# Substitution by substitution: an antibody against an AP2/ERF domain-containing protein

The target was an AP2/ERF domain-containing protein: MKSRKNLTRFTYETTAFQGWRLSLSRSGTTFTKYFSDKKYGSERKALKAAEAALKELKELVENSRKVNGKLSKTTTNKAKKLLKDV

The starting antibody Fv, with heavy (HC) and light (LC) chains each numbered sequentially: VH: QVQLVQSGAEVKKPGSSVKVSCKASGGSISDKAIGWVRQAPGQGLEWVGSVIASYDFINYARKFQGRVTITADKSSNIAYMELTSLRFEDTAVYYCARPSDDDDYGAVSGYGYVLDVWGQGTTVTVSS VL: QSALTQPPSASGSPGQSVTISCTGTYNDLGAYYGFSWYQQHAGKVPKLMIFEVKPPPSGVPDRFSGSKSGNTASLTVSGLQAEDEADYYCSSVDKATDKRVFGGGTKLTVL

Structure prediction before any mutation:
Amino acid sequence: MKSRKNLTRFTYETTAFQGWRLSLSRSGTTFTKYFSDKKYGSERKALKAAEAALKELKELVENSRKVNGKLSKTTTNKAKKLLKDV
Amino acid sequence: QVQLVQSGAEVKKPGSSVKVSCKASGGSISDKAIGWVRQAPGQGLEWVGSVIASYDFINYARKFQGRVTITADKSSNIAYMELTSLRFEDTAVYYCARPSDDDDYGAVSGYGYVLDVWGQGTTVTVSS
Amino acid sequence: QSALTQPPSASGSPGQSVTISCTGTYNDLGAYYGFSWYQQHAGKVPKLMIFEVKPPPSGVPDRFSGSKSGNTASLTVSGLQAEDEADYYCSSVDKATDKRVFGGGTKLTVL
Repeated sequence: MKSRKNLTRFTYETTAFQGWRLSLSRSGTTFTKYFSDKKYGSERKALKAAEAALKELKELVENSRKVNGKLSKTTTNKAKKLLKDV
Repeated sequence: QVQLVQSGAEVKKPGSSVKVSCKASGGSISDKAIGWVRQAPGQGLEWVGSVIASYDFINYARKFQGRVTITADKSSNIAYMELTSLRFEDTAVYYCARPSDDDDYGAVSGYGYVLDVWGQGTTVTVSS
Repeated sequence: QSALTQPPSASGSPGQSVTISCTGTYNDLGAYYGFSWYQQHAGKVPKLMIFEVKPPPSGVPDRFSGSKSGNTASLTVSGLQAEDEADYYCSSVDKATDKRVFGGGTKLTVL
């Protein structure tokens, strides 16, 4: 399957990794997580996990109140915990 | 407080291989990108590749694909870079580097790739 | 070849400000994770000076600052001192491939 917005497909053709990278940038902060096909069981299962995490991450950071044009520490910590728990 | 200590200098013949080690202390290598950077005499910095051990994510510069293997042993806290089919132009100082453990919210994922902690370098000389 | 272009040299007198540019080949800042700047004195290990536009890390003087506009990142050294004479490299990570690139480096001379 090919890359989508915020979800980059990697294969062994260009890396020593096969899976998806979630990447979302908001207000000068970038959130990243890798979802390997091996860890999740298949390309499709890794994609579903990444899409679910991306949806939750977007809702969290897009609805947050900004402090001096940046994400608050509370929002950033919630985002990190969200990504750590998947 | 994290420190990276590399293996010693090596002199190799063309066509041979070299494996450089990078041992971390004061912190785990598992969740951080360990990058490998080389510098030939009088030249600039050149990225070779990286590993994120916890994600089994390994990446190489296109120039080195097919000749380089980067690995990490989480139990010993050592990363390795092996370069094969050595050429004279592979003569360089090889560094390993990683982010510090500082996880300030303003630098969260961006600092995941920053090269804050550097090993001392390993000189590899390719000579006949 | 590097996708980041730096001037090969820059110079200034003590107390002046010097700005070193680093220009990417992409027209979208989202193509990279961000710019970082490394200082290297002759025969020494590179040292991180600046990431993006954030304040310098502990152990780096406040007279070092970073900025960016479009595809160009800039490192500014104010109050130039003799020990600032070094090579300076910009770097970023390509968002599409997660591969790192370095600029060709800038030799800063203090006159």

All structures and binding effects described here were predicted by computation, and none was measured.

## Step 1: LC T97Q

LC Thr97, in CDR-L3, grazed target Phe10. With glutamine there, the design scored far below the starting baseline. The variant could not be placed reliably on the target, so the reason remained unclear.

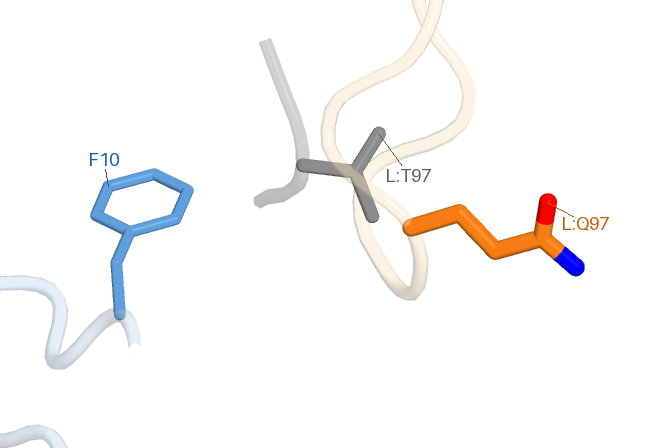
LC T97Q beside target Phe10, with the old side chain in gray, the new one in orange and the target in blue. Each close-up shows one of several predicted models, with close polar atoms joined by dashes; the text goes by what most predictions agree on, which may be fewer bonds.

## Step 2: HC F57I

In CDR-H2, HC Phe57 rested against three target aromatics: Phe10, Phe17 and Tyr34. Predicted binding was much weaker with isoleucine. No dependable binding geometry emerged, perhaps because a branched side chain could not replace a flat ring in this cluster.

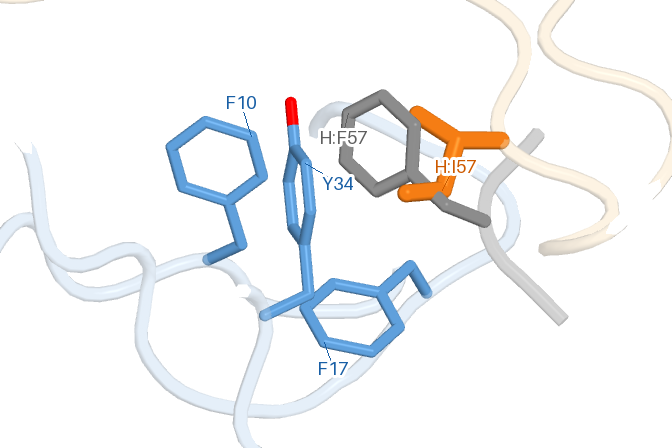
HC F57I with target Phe10, Phe17 and Tyr34.

## Step 3: LC R100M

LC Arg100, in CDR-L3, had no consistent contact with the target. Methionine was computed to be highly favorable, and this variant became the baseline.

Methionine made no lasting contact either, but HC Tyr60, Val108 and Tyr111 now lay against target Ala16, Phe31 and Tyr34, respectively. The benefit was probably indirect: the loops may have settled differently, or shedding a positive charge may have suited this lysine- and arginine-rich target.

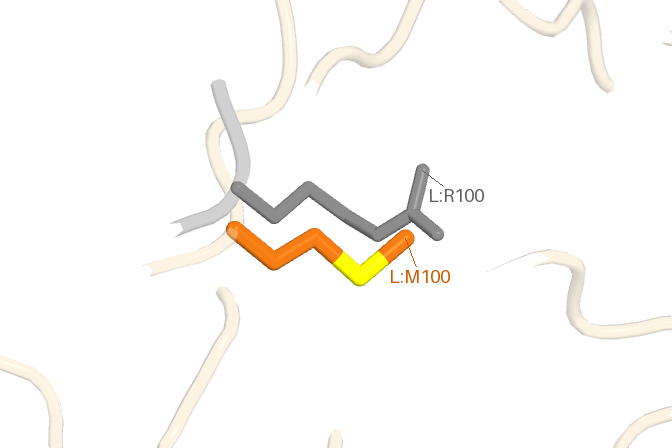
LC R100M, with no target residue near enough to show.

## Step 4: HC S54Y

The backbone of HC Ser54, in CDR-H2, hydrogen-bonded to target Lys39. Tyrosine was predicted to be tolerated, without gain, and was not kept. It brushed target Lys84, and HC Phe57 regained a contact with target Phe10, while HC Val108 and Tyr111 lost their packing against target Lys80 and Tyr34. These changes may have offset each other.

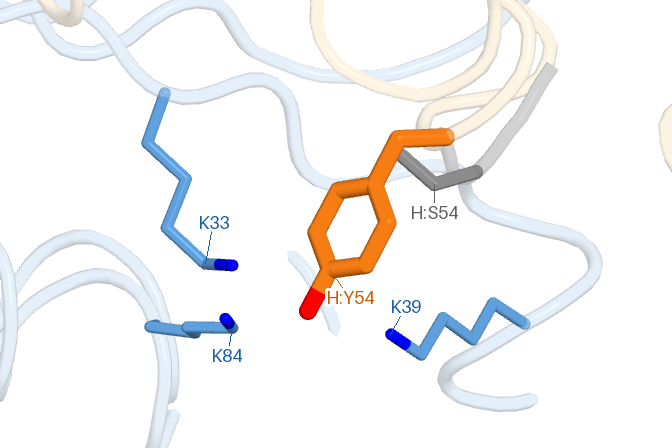
HC S54Y with target Lys33, Lys39 and Lys84.

## Step 5: HC F57V

In the baseline, HC Phe57 sat against target Phe17 and Tyr34. The modelled interface deteriorated sharply with valine. Both partners stayed in contact and hydrogen bonds appeared elsewhere, although HC Tyr60 left target Ala16. The small side chain probably covered the aromatic patch less fully than the ring had.

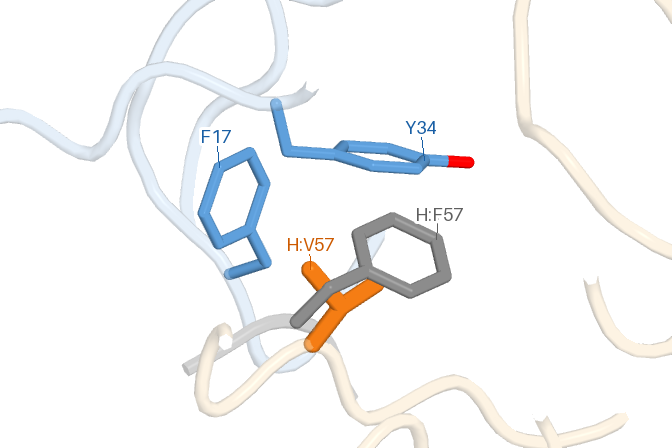
HC F57V with target Phe17 and Tyr34.

## Step 6: HC Y111L

HC Tyr111, in CDR-H3, leaned on target Thr32 and Tyr34. The leucine variant scored about level with the baseline, so tyrosine stayed. Leucine only skimmed target Tyr34, suggesting that this ring's packing had contributed little.

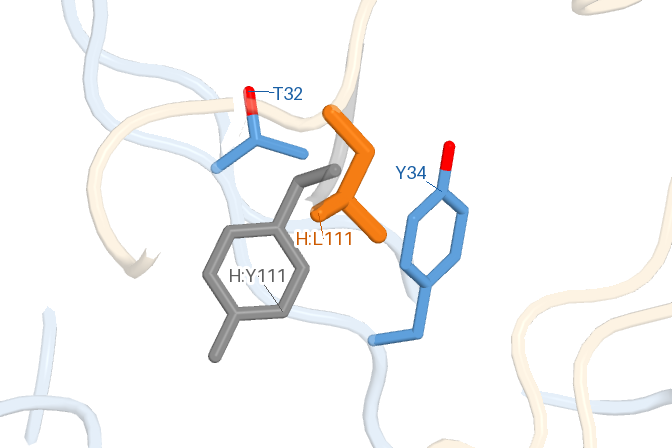
HC Y111L with target Thr32 and Tyr34.

## Step 7: HC A107H

HC Ala107, also in CDR-H3, lightly touched target Thr30. Histidine left predicted binding essentially unchanged and was not adopted. It found no regular partner, and the HC Val108 and Tyr111 contacts with target Lys80 and Tyr34 again disappeared at no evident cost.

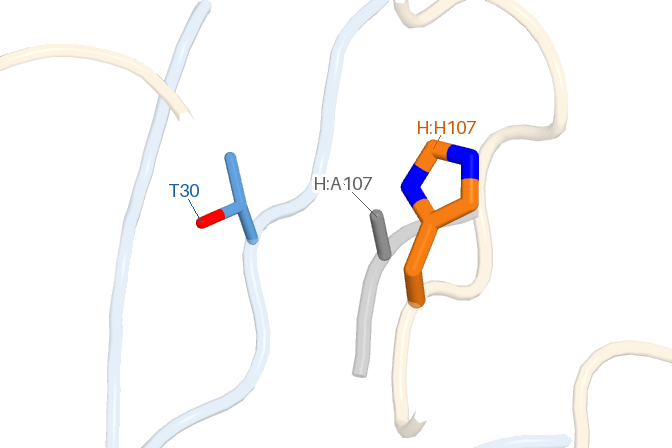
HC A107H near target Thr30.

## Step 8: LC A96K

LC Ala96, in CDR-L3, made a glancing contact with target Phe10. Lysine was computed to be neutral, and the baseline stood. The contact remained marginal, so the longer, charged side chain may have extended into solvent.

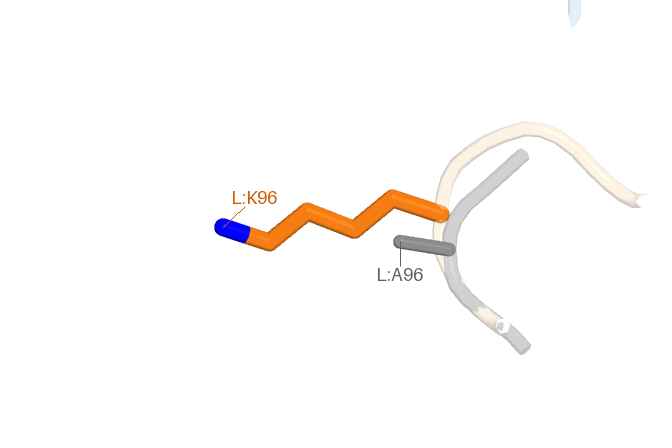
LC A96K, with no target residue close enough to appear.

## Step 9: HC I52W

HC Ile52, in CDR-H2, nestled against target Tyr34. The tryptophan variant scored below the baseline. Its ring made no persistent target contact, possibly because it was too bulky for the space. HC Tyr111 also lost target Tyr34, but that loss had been harmless in earlier steps.

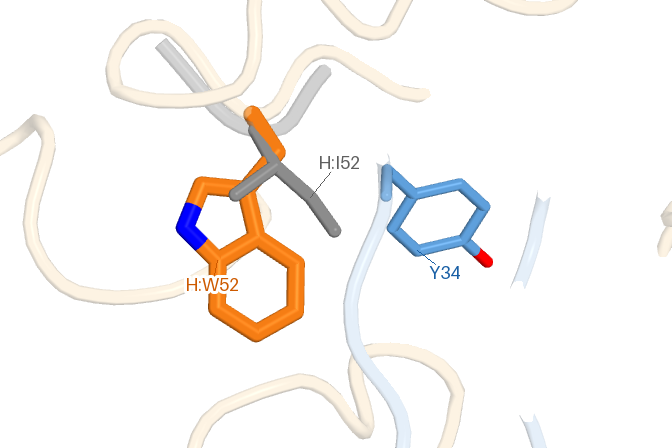
HC I52W beside target Tyr34.

## Step 10: LC K99D

LC Lys99, in CDR-L3, formed a hydrogen bond to the backbone of target Thr14. Aspartate was predicted to be severely damaging. The variant's position on the target was uncertain, but a short carboxylate cannot donate a hydrogen bond as lysine does. That loss may have outweighed any benefit of negative charge near a basic target.

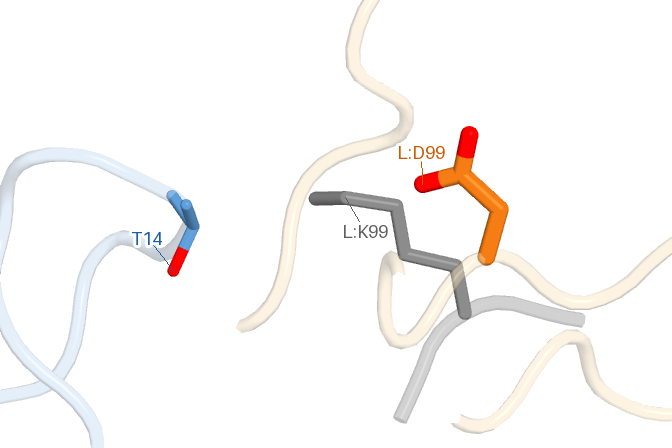
LC K99D overlaid on the earlier design's pose, with target Thr14.

## Step 11: HC F57L

This substitution put leucine where HC Phe57 met target Phe17 and Tyr34. It scored far below the baseline. Leucine reached both residues, and HC Tyr55 gained a hydrogen bond to target Lys33. Together with isoleucine and valine, the result suggested that hydrophobicity alone was insufficient and the aromatic ring mattered.

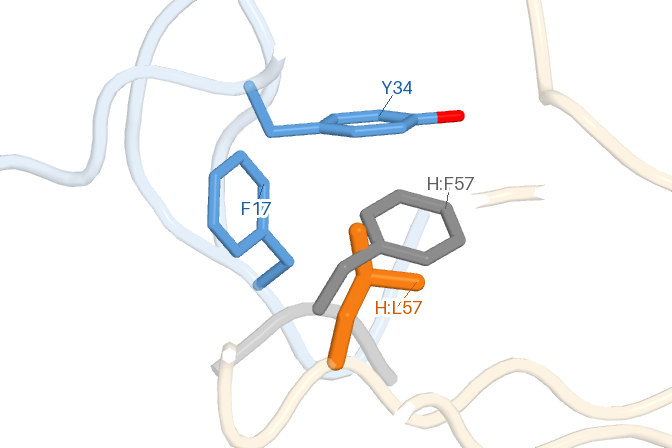
HC F57L with target Phe17 and Tyr34.

## Step 12: LC Y32V

In CDR-L1, LC Tyr32 lay across target Arg21 and Ser23. Predicted binding was weaker with valine, which held on to Arg21 alone. Neighbouring LC Tyr33 picked up contacts with target Thr32 and Tyr34, but these apparently did not compensate for the missing ring's reach.

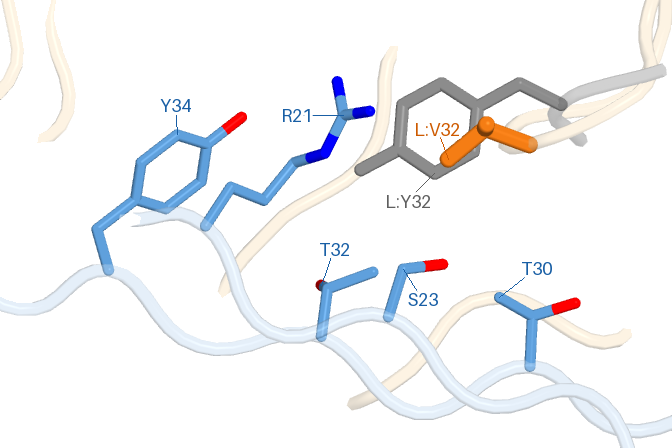
LC Y32V with target Arg21, Ser23, Thr30, Thr32 and Tyr34.

## Step 13: HC Y55D

HC Tyr55, in CDR-H2, rested on target Lys33 and Tyr34. With aspartate, the modelled interface improved, and the substitution joined LC R100M in the baseline.

Aspartate kept both contacts while adding a salt bridge to target Lys33 and a hydrogen bond to the backbone of target Tyr34. Elsewhere, LC Thr97 settled against target Thr14. The gain probably came from placing a carboxylate where both a positive charge and a backbone donor could meet it.

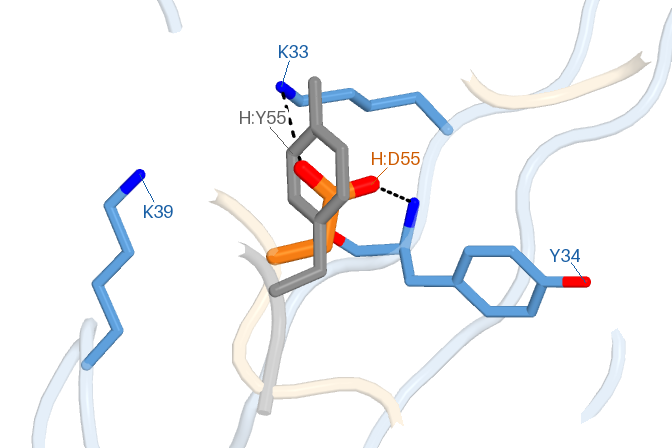
HC Y55D with target Lys33, Tyr34 and Lys39.

## Step 14: HC D31W

HC Asp31, in CDR-H1, formed a salt bridge with target Lys84. Tryptophan scored on a par with the new baseline and was not carried forward. Its ring lay against the same lysine, apparently trading charge pairing for packing of similar value.

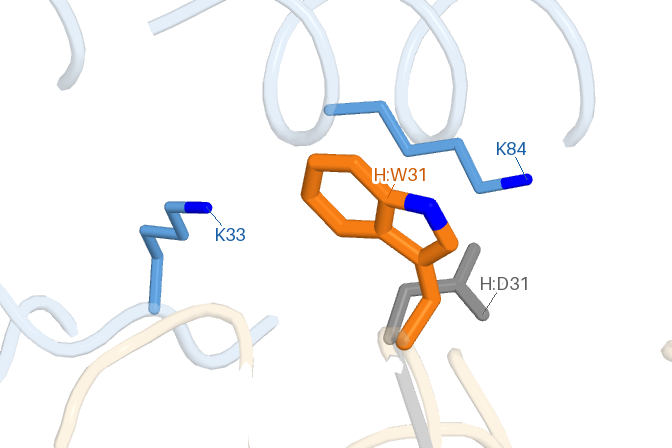
HC D31W with target Lys33 and Lys84.

## Step 15: HC F57E

Glutamate replaced HC Phe57, which still contacted target Phe17 and Tyr34. The substitution was computed to be highly unfavorable. It yielded no trustworthy model of the complex, consistent with the cost of removing the ring and bringing a charge into an aromatic patch.

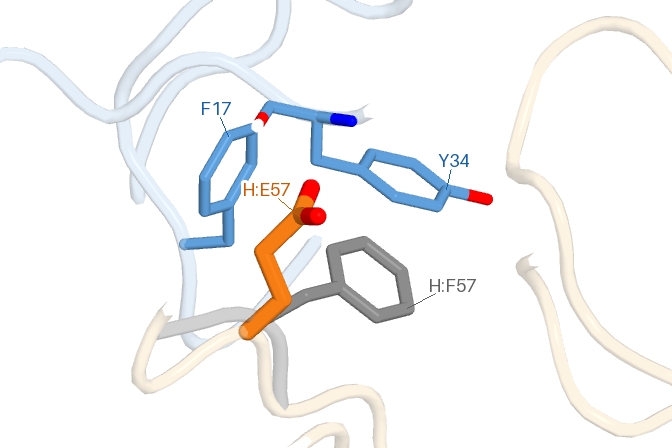
HC F57E overlaid on the earlier design's pose, with target Phe17 and Tyr34.

## Step 16: HC D56T

HC Asp56, in CDR-H2, made only faint contacts with target Phe17, Ser36 and Lys39. Threonine was predicted to be damaging. It fitted against target Ser36, but LC Lys54 lost its hydrogen bond to the backbone of target Gly28, and LC Thr97 left target Thr14. Aspartate may have supplied useful attraction to target Lys39 even without a salt bridge.

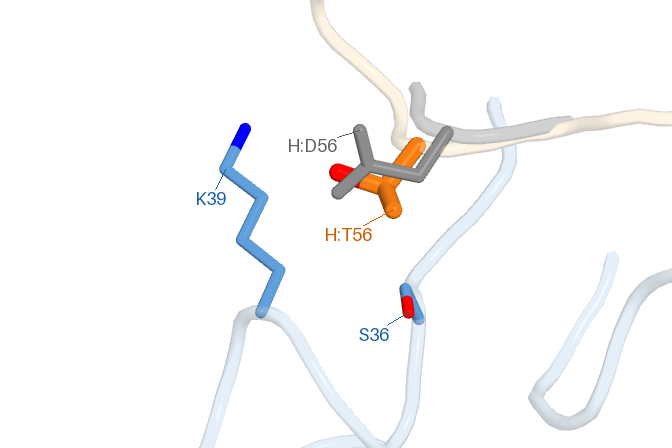
HC D56T with target Ser36 and Lys39.

## Step 17: HC N59L

HC Asn59, in CDR-H2, sat against target Thr15. Leucine made predicted binding much weaker. It preserved that contact, but the backbone-to-backbone hydrogen bond between HC Ile58 and target Ala16 vanished, along with the same LC contacts lost in step 16. The nonpolar side chain may have disturbed the alignment of the adjacent backbone.

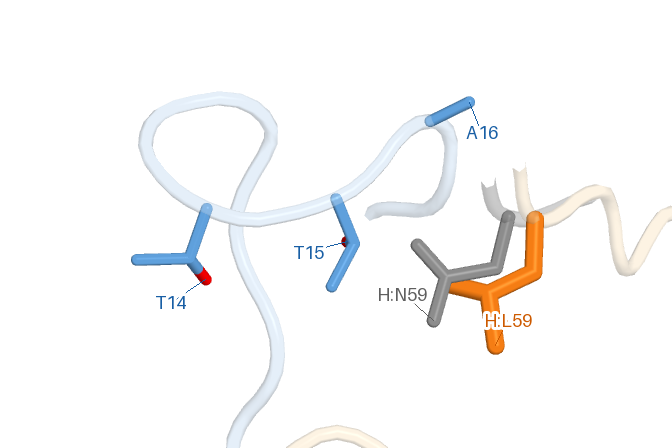
HC N59L with target Thr14, Thr15 and Ala16.

## The resulting design

The best design combined LC R100M with HC Y55D and scored far above the start, with a confidently predicted interface.

Its sequence: VH: QVQLVQSGAEVKKPGSSVKVSCKASGGSISDKAIGWVRQAPGQGLEWVGSVIASDDFINYARKFQGRVTITADKSSNIAYMELTSLRFEDTAVYYCARPSDDDDYGAVSGYGYVLDVWGQGTTVTVSS VL: QSALTQPPSASGSPGQSVTISCTGTYNDLGAYYGFSWYQQHAGKVPKLMIFEVKPPPSGVPDRFSGSKSGNTASLTVSGLQAEDEADYYCSSVDKATDKMVFGGGTKLTVL

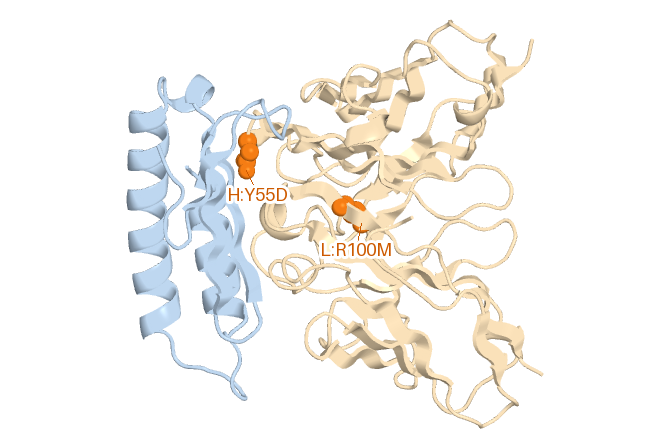
The final complex, with the target in pale blue, the binder in pale orange and the LC R100M and HC Y55D side chains as orange spheres.

## What this target wants from a binder

The predictions favored an interface built around CDR-H2. The clearest preference was for phenylalanine at HC 57, against target Phe17 and Tyr34. Around it, they favored a compact hydrophobe at HC 52, aspartates at HC 55 and 56 near target Lys33 and Lys39, and asparagine at HC 59, beside the backbone pairing with target Ala16.

On the LC, they favored tyrosine at 32 against target Arg21 and Ser23, threonine at 97, hydrogen-bonding lysine at 99, and methionine over arginine at 100. LC Asp98 formed a salt bridge to target Arg21 and a hydrogen bond to target Tyr34, though its importance went untested. HC 31, 54, 107 and 111 and LC 96 each tolerated the one alternative tried.

The models argued against aliphatic or acidic residues at HC 57, tryptophan's bulk at HC 52, leucine at HC 59 and charge reversal at LC 99. Although the target was basic, an added aspartate helped where it had specific partners and hurt where it displaced a hydrogen-bond donor.